# Fitting a nanobody around a target aspartate

An aspartate sits at the end of a short, glycine-rich loop in the archaeal nascent polypeptide-associated complex protein, just before a helix lined with leucines. That is where our nanobody is modelled to dock. Every structure and binding effect here is a computed prediction, not a measurement.

Target: MSKRFAGIKGLSGREALRLMQKMGVGVEELNNVEKVEIKMGPRKIIIENPKVAAIKLQGQIMYQITGGEIKEEEEKLEEQKETVLEEDVKLVAEQAGVSLEEARKALETSGGDLAQAILSLKEKK

Starting nanobody: DVQLQESGGGLVQAGGSLRLSCAASGSILSMREIGWWRQAPGKEREFVARINSLIGPRLADSVKGRFTISIDSAENTLALQMNRLKPEDTAVYYCFAVSSALYWGQGTQVTVSS

Predicted complex (target, then binder):
Amino acid sequence: MSKRFAGIKGLSGREALRLMQKMGVGVEELNNVEKVEIKMGPRKIIIENPKVAAIKLQGQIMYQITGGEIKEEEEKLEEQKETVLEEDVKLVAEQAGVSLEEARKALETSGGDLAQAILSLKEKK
Amino acid sequence: DVQLQESGGGLVQAGGSLRLSCAASGSILSMREIGWWRQAPGKEREFVARINSLIGPRLADSVKGRFTISIDSAENTLALQMNRLKPEDTAVYYCFAVSSALYWGQGTQVTVSS
């Protein structure tokens, strides 16, 4: 907790803790945190081995993350292409009147574009 | 069923700008994919731009850097800002949306003169 509480003349650590409890501030250190991930759409921040504290104030909770090794990643295009949604394949197949296998290939060829996949299949009919 | 209505087409000189809008009867933010295709006389439809709820925006290579696609959620409209227009951009521009099916608007004419 803050050095200012510990450094205030006439205020012991126990008294500072009591004042914090009276003000409704709770601080809890989370032990053995290996990783924190913050996902921001296609981007994420990975913080390895951080120090994390939970700060509770007036019914709200905040997390303080300090230290750790910070890495930033973006979603790879190849991984997105490898995970074609089955719901999208079914939609394309139904709209184009083709098998699921044909719809999947068209969707993969279009890079995930639904309209492109549907239109390409209808043109071959 | 989703109904789509384009507006903003017209005649413009090469190098000029136009802004197309597409109004939808359903929520645009709920569409799996929404965007623009175009068709010049005697040619097949050509992809222009789209926003896909899974993979985000994409523009055709021929319009990258000149066109911008966006959604106005407050107006529930899709927009296509077209800058530095060329005669080869002349076409009927169709708004499309994919939700339960693929839906098309009636199209709006864009003519770019030399």

Numbering runs sequentially along each chain, not by an antibody scheme. Each round changes the binder and compares it with the reference, the best design so far.

## Round 1: Glu33 to Gly

Could Glu33 to Gly tighten the binder's hold?

Prediction: No, the hold is far looser, with no reliable pose. This CDR1 glutamate lies near the like charge of the target's aspartate, Asp113, but also hydrogen-bonds to the target backbone at Leu114 and Ala115. Helix starts expose amide groups that suit a carboxylate, which probably outweighs the repulsion.

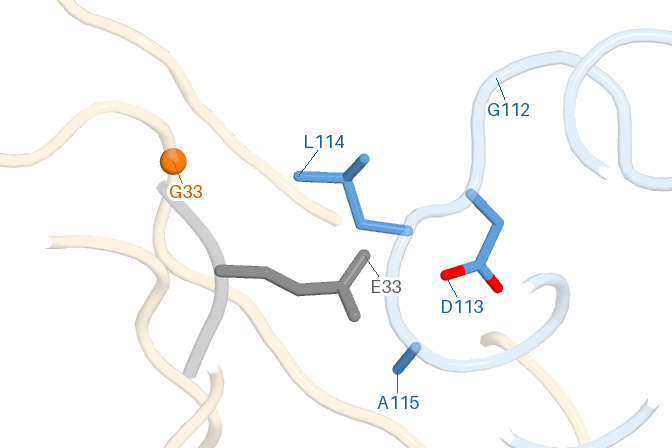
Glu33 to Gly near Asp113, Leu114 and Ala115, with the old side chain gray, the new orange and target residues blue. Throughout, dashed lines are the polar contacts of just the one model drawn; the discussion ignores those that don't recur across predictions.

## Round 2: Arg50 to Tyr, Leu102 to Asn

Is binding lower or higher after Arg50 to Tyr and Leu102 to Asn?

Prediction: Much lower, and the placement is uncertain. In the reference, CDR2's Arg50 forms a salt bridge with target Asp113, while CDR3's Leu102 rests on target Ile118 and Leu119. Losing either the charge or the hydrophobic packing could be responsible.

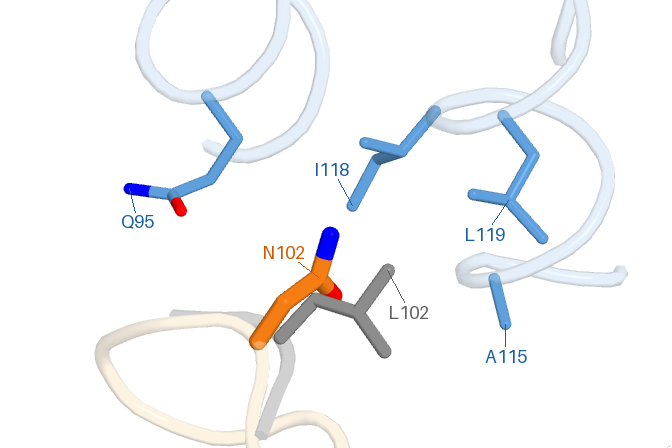
Leu102 to Asn, overlaid on the earlier pose, near target Ile118 and Leu119.

## Round 3: Leu54 to Tyr, Ser99 to Thr

Where does Leu54 to Tyr with Ser99 to Thr land against the reference?

Prediction: On par. The pose shifts, and the CDR2 tyrosine keeps leucine's contact with target Leu85 while adding Thr83, to no evident benefit. Position 99 in CDR3 only grazes target Leu91 either way.

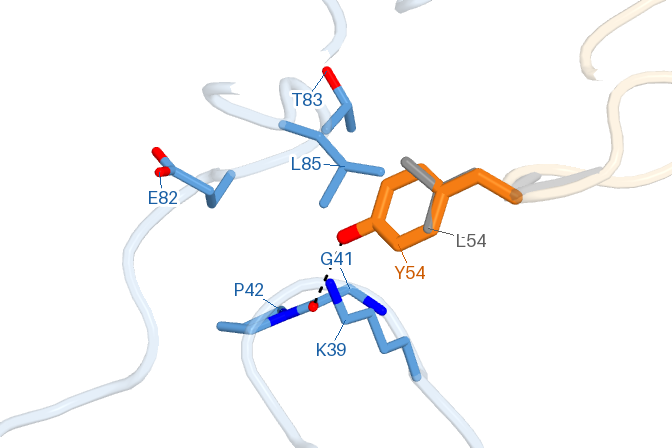
Leu54 to Tyr near target Thr83 and Leu85, with the old binder overlaid on the new pose.

## Round 4: Arg32 to Leu

Is Arg32 to Leu better, worse or the same for binding?

Prediction: The same. This CDR1 position trades a salt bridge to target Asp88 for packing on target Leu114. The binder's Arg58 also loses its bridge to target Asp113, so the new hydrophobic contact may be offsetting lost charge pairing.

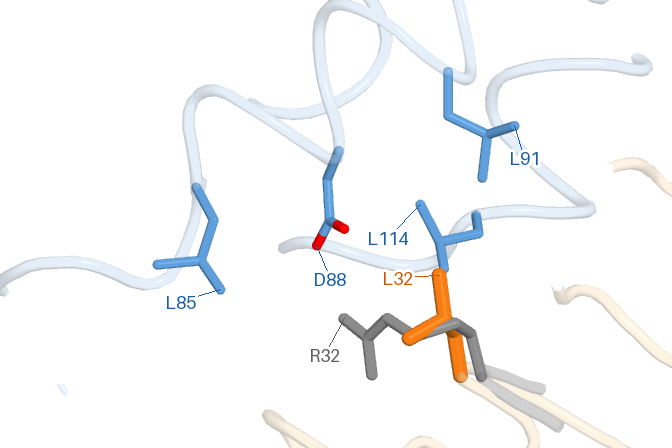
Arg32 to Leu near target Asp88 and Leu114.

## Round 5: Ser99 to Thr

Could Ser99 to Thr alone give a tighter hold?

Prediction: No, it stays similar. Both side chains merely brush target Leu91, so the extra methyl group seems to have little to do.

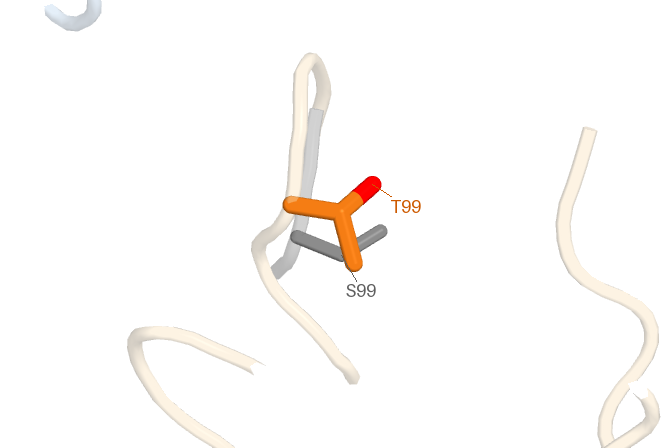
Ser99 to Thr, with no target residue close enough to draw.

## Round 6: Asn52 to Gln

Does binding fall or rise with Asn52 to Gln?

Prediction: It falls, and the model cannot settle on a pose. The CDR2 asparagine hydrogen-bonds to the target backbone at Gly112. Glutamine carries the same amide one carbon farther out, perhaps spoiling that geometry.

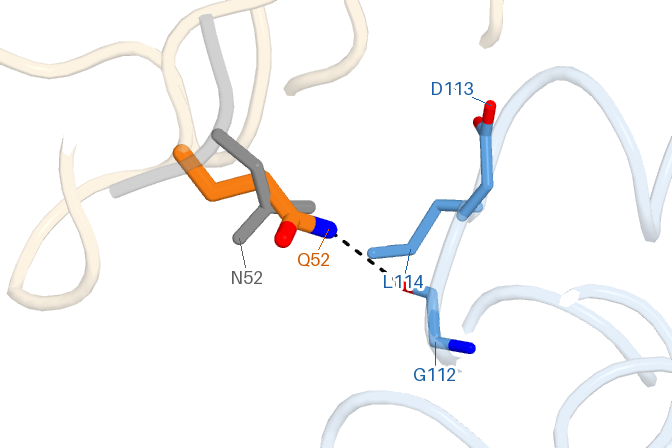
Asn52 to Gln near target Gly112, Asp113 and Leu114.

## Round 7: Arg32 to Ser, Arg58 to His

Where does Arg32 to Ser with Arg58 to His land?

Prediction: Far below the reference, without a dependable pose. Arg32 pairs with target Asp88, and CDR2's Arg58 with target Asp113. Round 4 tolerates losing those bridges, but there leucine supplies packing that serine probably cannot.

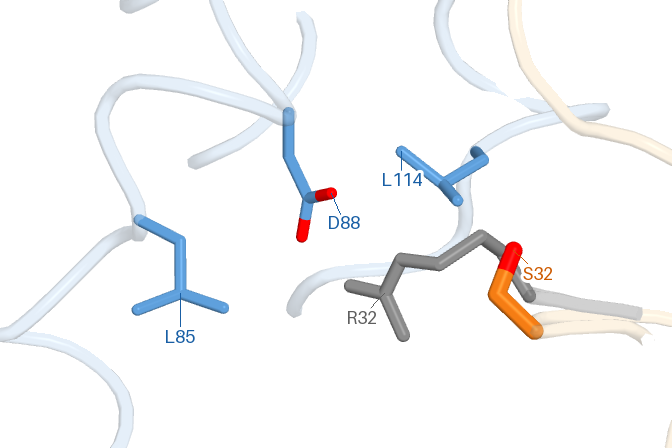
Arg32 to Ser, overlaid on the earlier pose, near target Asp88 and Leu114.

## Round 8: Arg32 to Leu, Glu33 to Leu, Ile55 to Phe

Is the binder better, worse or the same with Arg32 to Leu, Glu33 to Leu and Ile55 to Phe?

Prediction: Far worse, with no clear docking. Leu32 is tolerated alone, so suspicion falls on Leu33, whose side chain cannot hydrogen-bond to the target backbone. Phenylalanine may also crowd the spot where CDR2's Ile55 meets target Gly112.

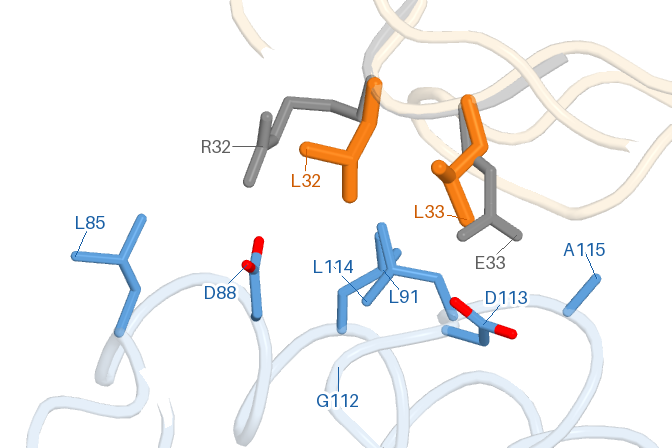
Glu33 to Leu and Arg32 to Leu, overlaid on the earlier pose, near target Asp88, Asp113 and Leu114.

## Round 9: Asn52 to His, Ser100 to Gly

Could Asn52 to His and Ser100 to Gly strengthen the hold?

Prediction: Yes, and this becomes the reference. Position 52 switches its hydrogen bond from target Gly112 to Asp88. In CDR3, where serine only skims the target, glycine makes a backbone hydrogen bond to target Gln95, perhaps through added flexibility. The binder's Arg32 also gains a salt bridge to target Glu87 and packing on Leu114. Neither change can be credited alone.

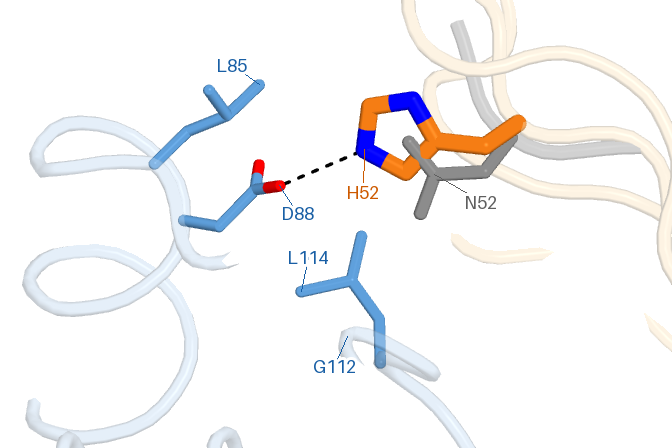
Asn52 to His near target Asp88 and Gly112, with the old binder overlaid on the new pose.

## Round 10: Leu54 to Arg

Is binding lower or higher after Leu54 to Arg?

Prediction: Higher, and the change is kept. Arginine packs on target Leu85 as leucine does, so contacts don't explain the gain. Positive charge may suit this acidic neighborhood, though no new salt bridge appears.

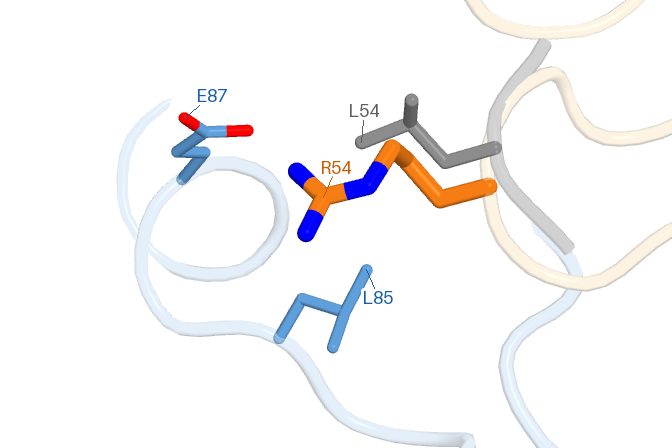
Leu54 to Arg near target Leu85 and Glu87.

## Round 11: Leu102 to Trp

Where does Leu102 to Trp land against the reference?

Prediction: Far below it. Leucine now lies on target Ala115 and Leu119, whereas tryptophan leaves Ala115 and spreads over Ile118, Leu119 and Lys122. The large ring may fit poorly despite its wider reach.

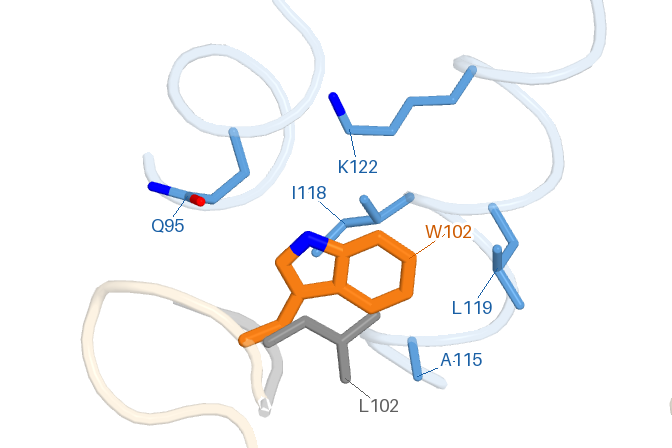
Leu102 to Trp near target Ala115, Ile118, Leu119 and Lys122.

## Round 12: Arg50 to Val, Leu102 to His

Is Arg50 to Val with Leu102 to His better, worse or the same?

Prediction: Far worse. The binder docks differently: Val50 has no salt bridge to target Asp113, and His102 abandons target Ala115 and Leu119 for Glu87, Asp88 and Leu91. Its new hydrogen bonds apparently cannot replace the original anchors.

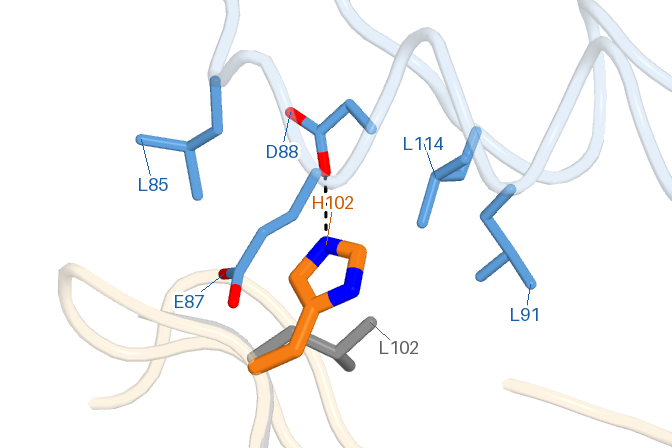
Leu102 to His near target Glu87, Asp88 and Leu91, with the old binder overlaid on the new pose.

## Round 13: Leu29 to Ser, Phe96 to Glu

Could Leu29 to Ser and Phe96 to Glu tighten the grip?

Prediction: No, it stays similar. Position 29 in CDR1 has no lasting target contact either way. In CDR3, Glu96 packs on target Ala115 as phenylalanine does, suggesting the ring is dispensable.

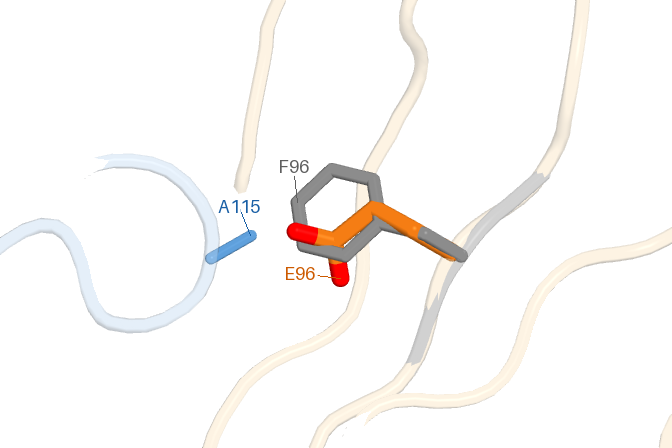
Phe96 to Glu near target Ala115, with the old binder overlaid on the new pose.

## Round 14: Arg58 to Tyr, Phe96 to Leu, Gly100 to Ala

Is binding lower or higher after Arg58 to Tyr, Phe96 to Leu and Gly100 to Ala?

Prediction: Lower, with a shifted pose. Leu96 and Ala100 preserve the contacts with target Ala115 and Gln95. Tyr58 loses the salt bridge to target Asp113 and finds no replacement, making it the likeliest cause.

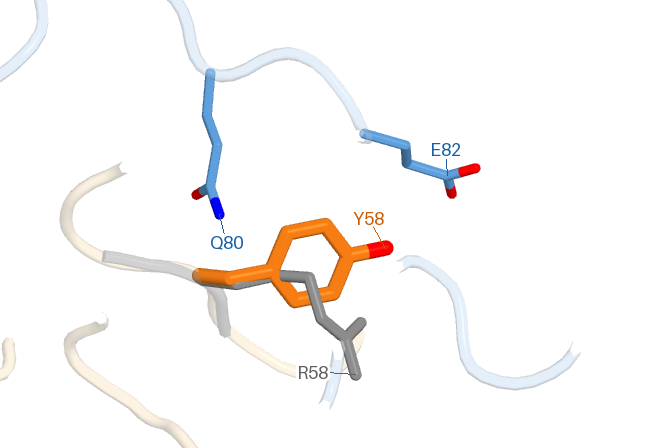
Arg58 to Tyr near target Gln80 and Glu82, with the old binder overlaid on the new pose.

## Round 15: His52 to Arg, Ile55 to Arg, Ala101 to Thr

Where does the variant with His52 to Arg, Ile55 to Arg and Ala101 to Thr land?

Prediction: Far below the reference, with no trustworthy pose. In the reference, His52 bonds to target Asp88, Ile55 packs on target Thr83, and CDR3's Ala101 grazes target Gln95. Long arginines may not fit here, however acidic the surroundings.

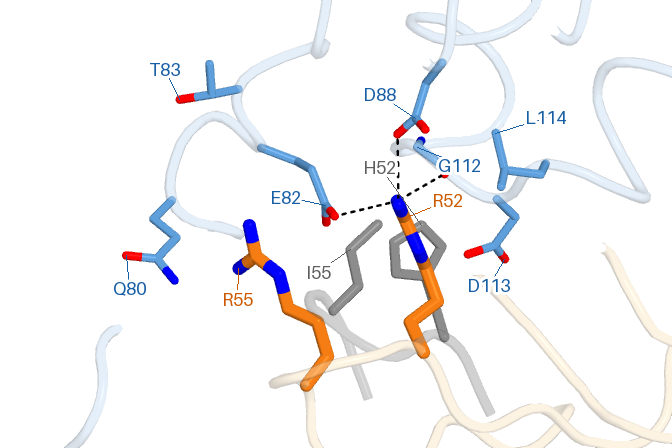
Ile55 to Arg and His52 to Arg near target Thr83, Asp88 and Asp113.

## Round 16: Leu29 to Ser, Ile34 to Val

Is Leu29 to Ser with Ile34 to Val better, worse or the same?

Prediction: The same. Neither CDR1 position touches the target consistently, before or after, which probably explains the indifference.

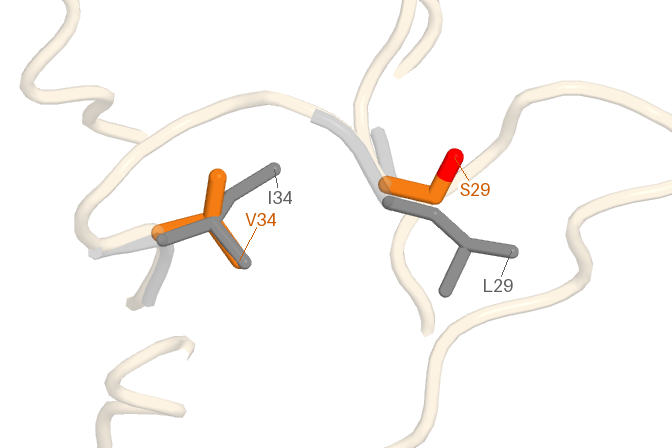
Leu29 to Ser and Ile34 to Val, with no target residue near enough to draw.

## Round 17: Ile34 to Val, Ile55 to Leu, Phe96 to Glu

Could Ile34 to Val, Ile55 to Leu and Phe96 to Glu give a tighter hold?

Prediction: Yes, and all three are kept. Leu55 retains isoleucine's packing on target Thr83 and adds Gly112. Val34 stays off the interface, and Glu96 still meets target Ala115. Those two appear in earlier neutral variants, which points to Leu55, though it is never tested alone.

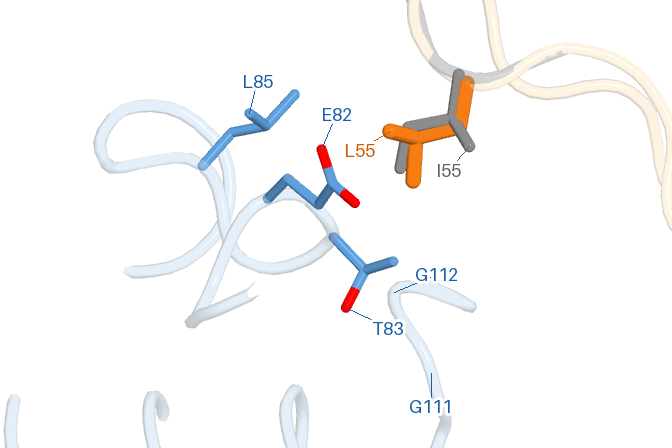
Ile55 to Leu near target Thr83 and Gly112.

## What this target wants

The best design is round 17's, predicted to bind far better than the start, with a confidently modelled interface. It carries Val34, His52, Arg54, Leu55, Glu96 and Gly100.

Final nanobody: DVQLQESGGGLVQAGGSLRLSCAASGSILSMREVGWWRQAPGKEREFVARIHSRLGPRLADSVKGRFTISIDSAENTLALQMNRLKPEDTAVYYCEAVSGALYWGQGTQVTVSS

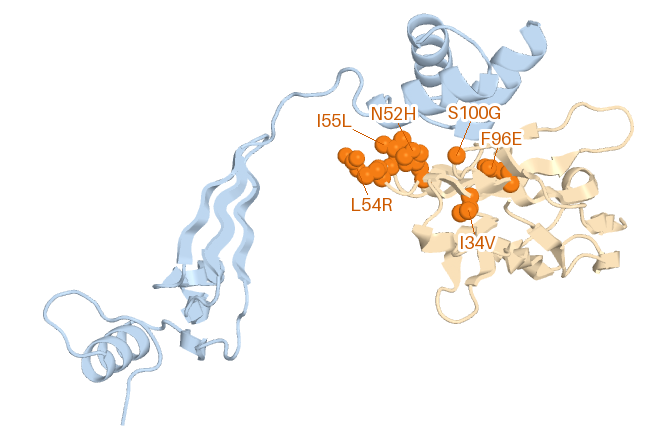
The final complex, with the target pale blue, the binder pale orange and side chains that differ from the start as orange spheres.

The predictions favor arginines at binder positions 50 and 58 around target Asp113, with Glu33 bonding to the backbone just beyond it. Toward target Asp88, they favor His52 and Arg32, although leucine is tolerated at 32 in the starting design. Arg54 suits the spot over target Leu85, Leu55 fits the neighboring loops, and Gly100 offers its backbone to target Gln95.

On the target's helices, the models favor hydrophobic cover: the binder's Leu102 and framework Trp37 and Trp104 meet Leu119, while Val98 meets Leu91 and Leu114. Binder positions 29, 34, 96 and 99 look more forgiving.

They argue against removing Glu33, enlarging Leu102 to tryptophan or putting glutamine at 52. Combinations that strip the arginines from target Asp113, or add arginines at 52 and 55, also fare poorly. Extra contacts or complementary charge alone do not guarantee a predicted gain.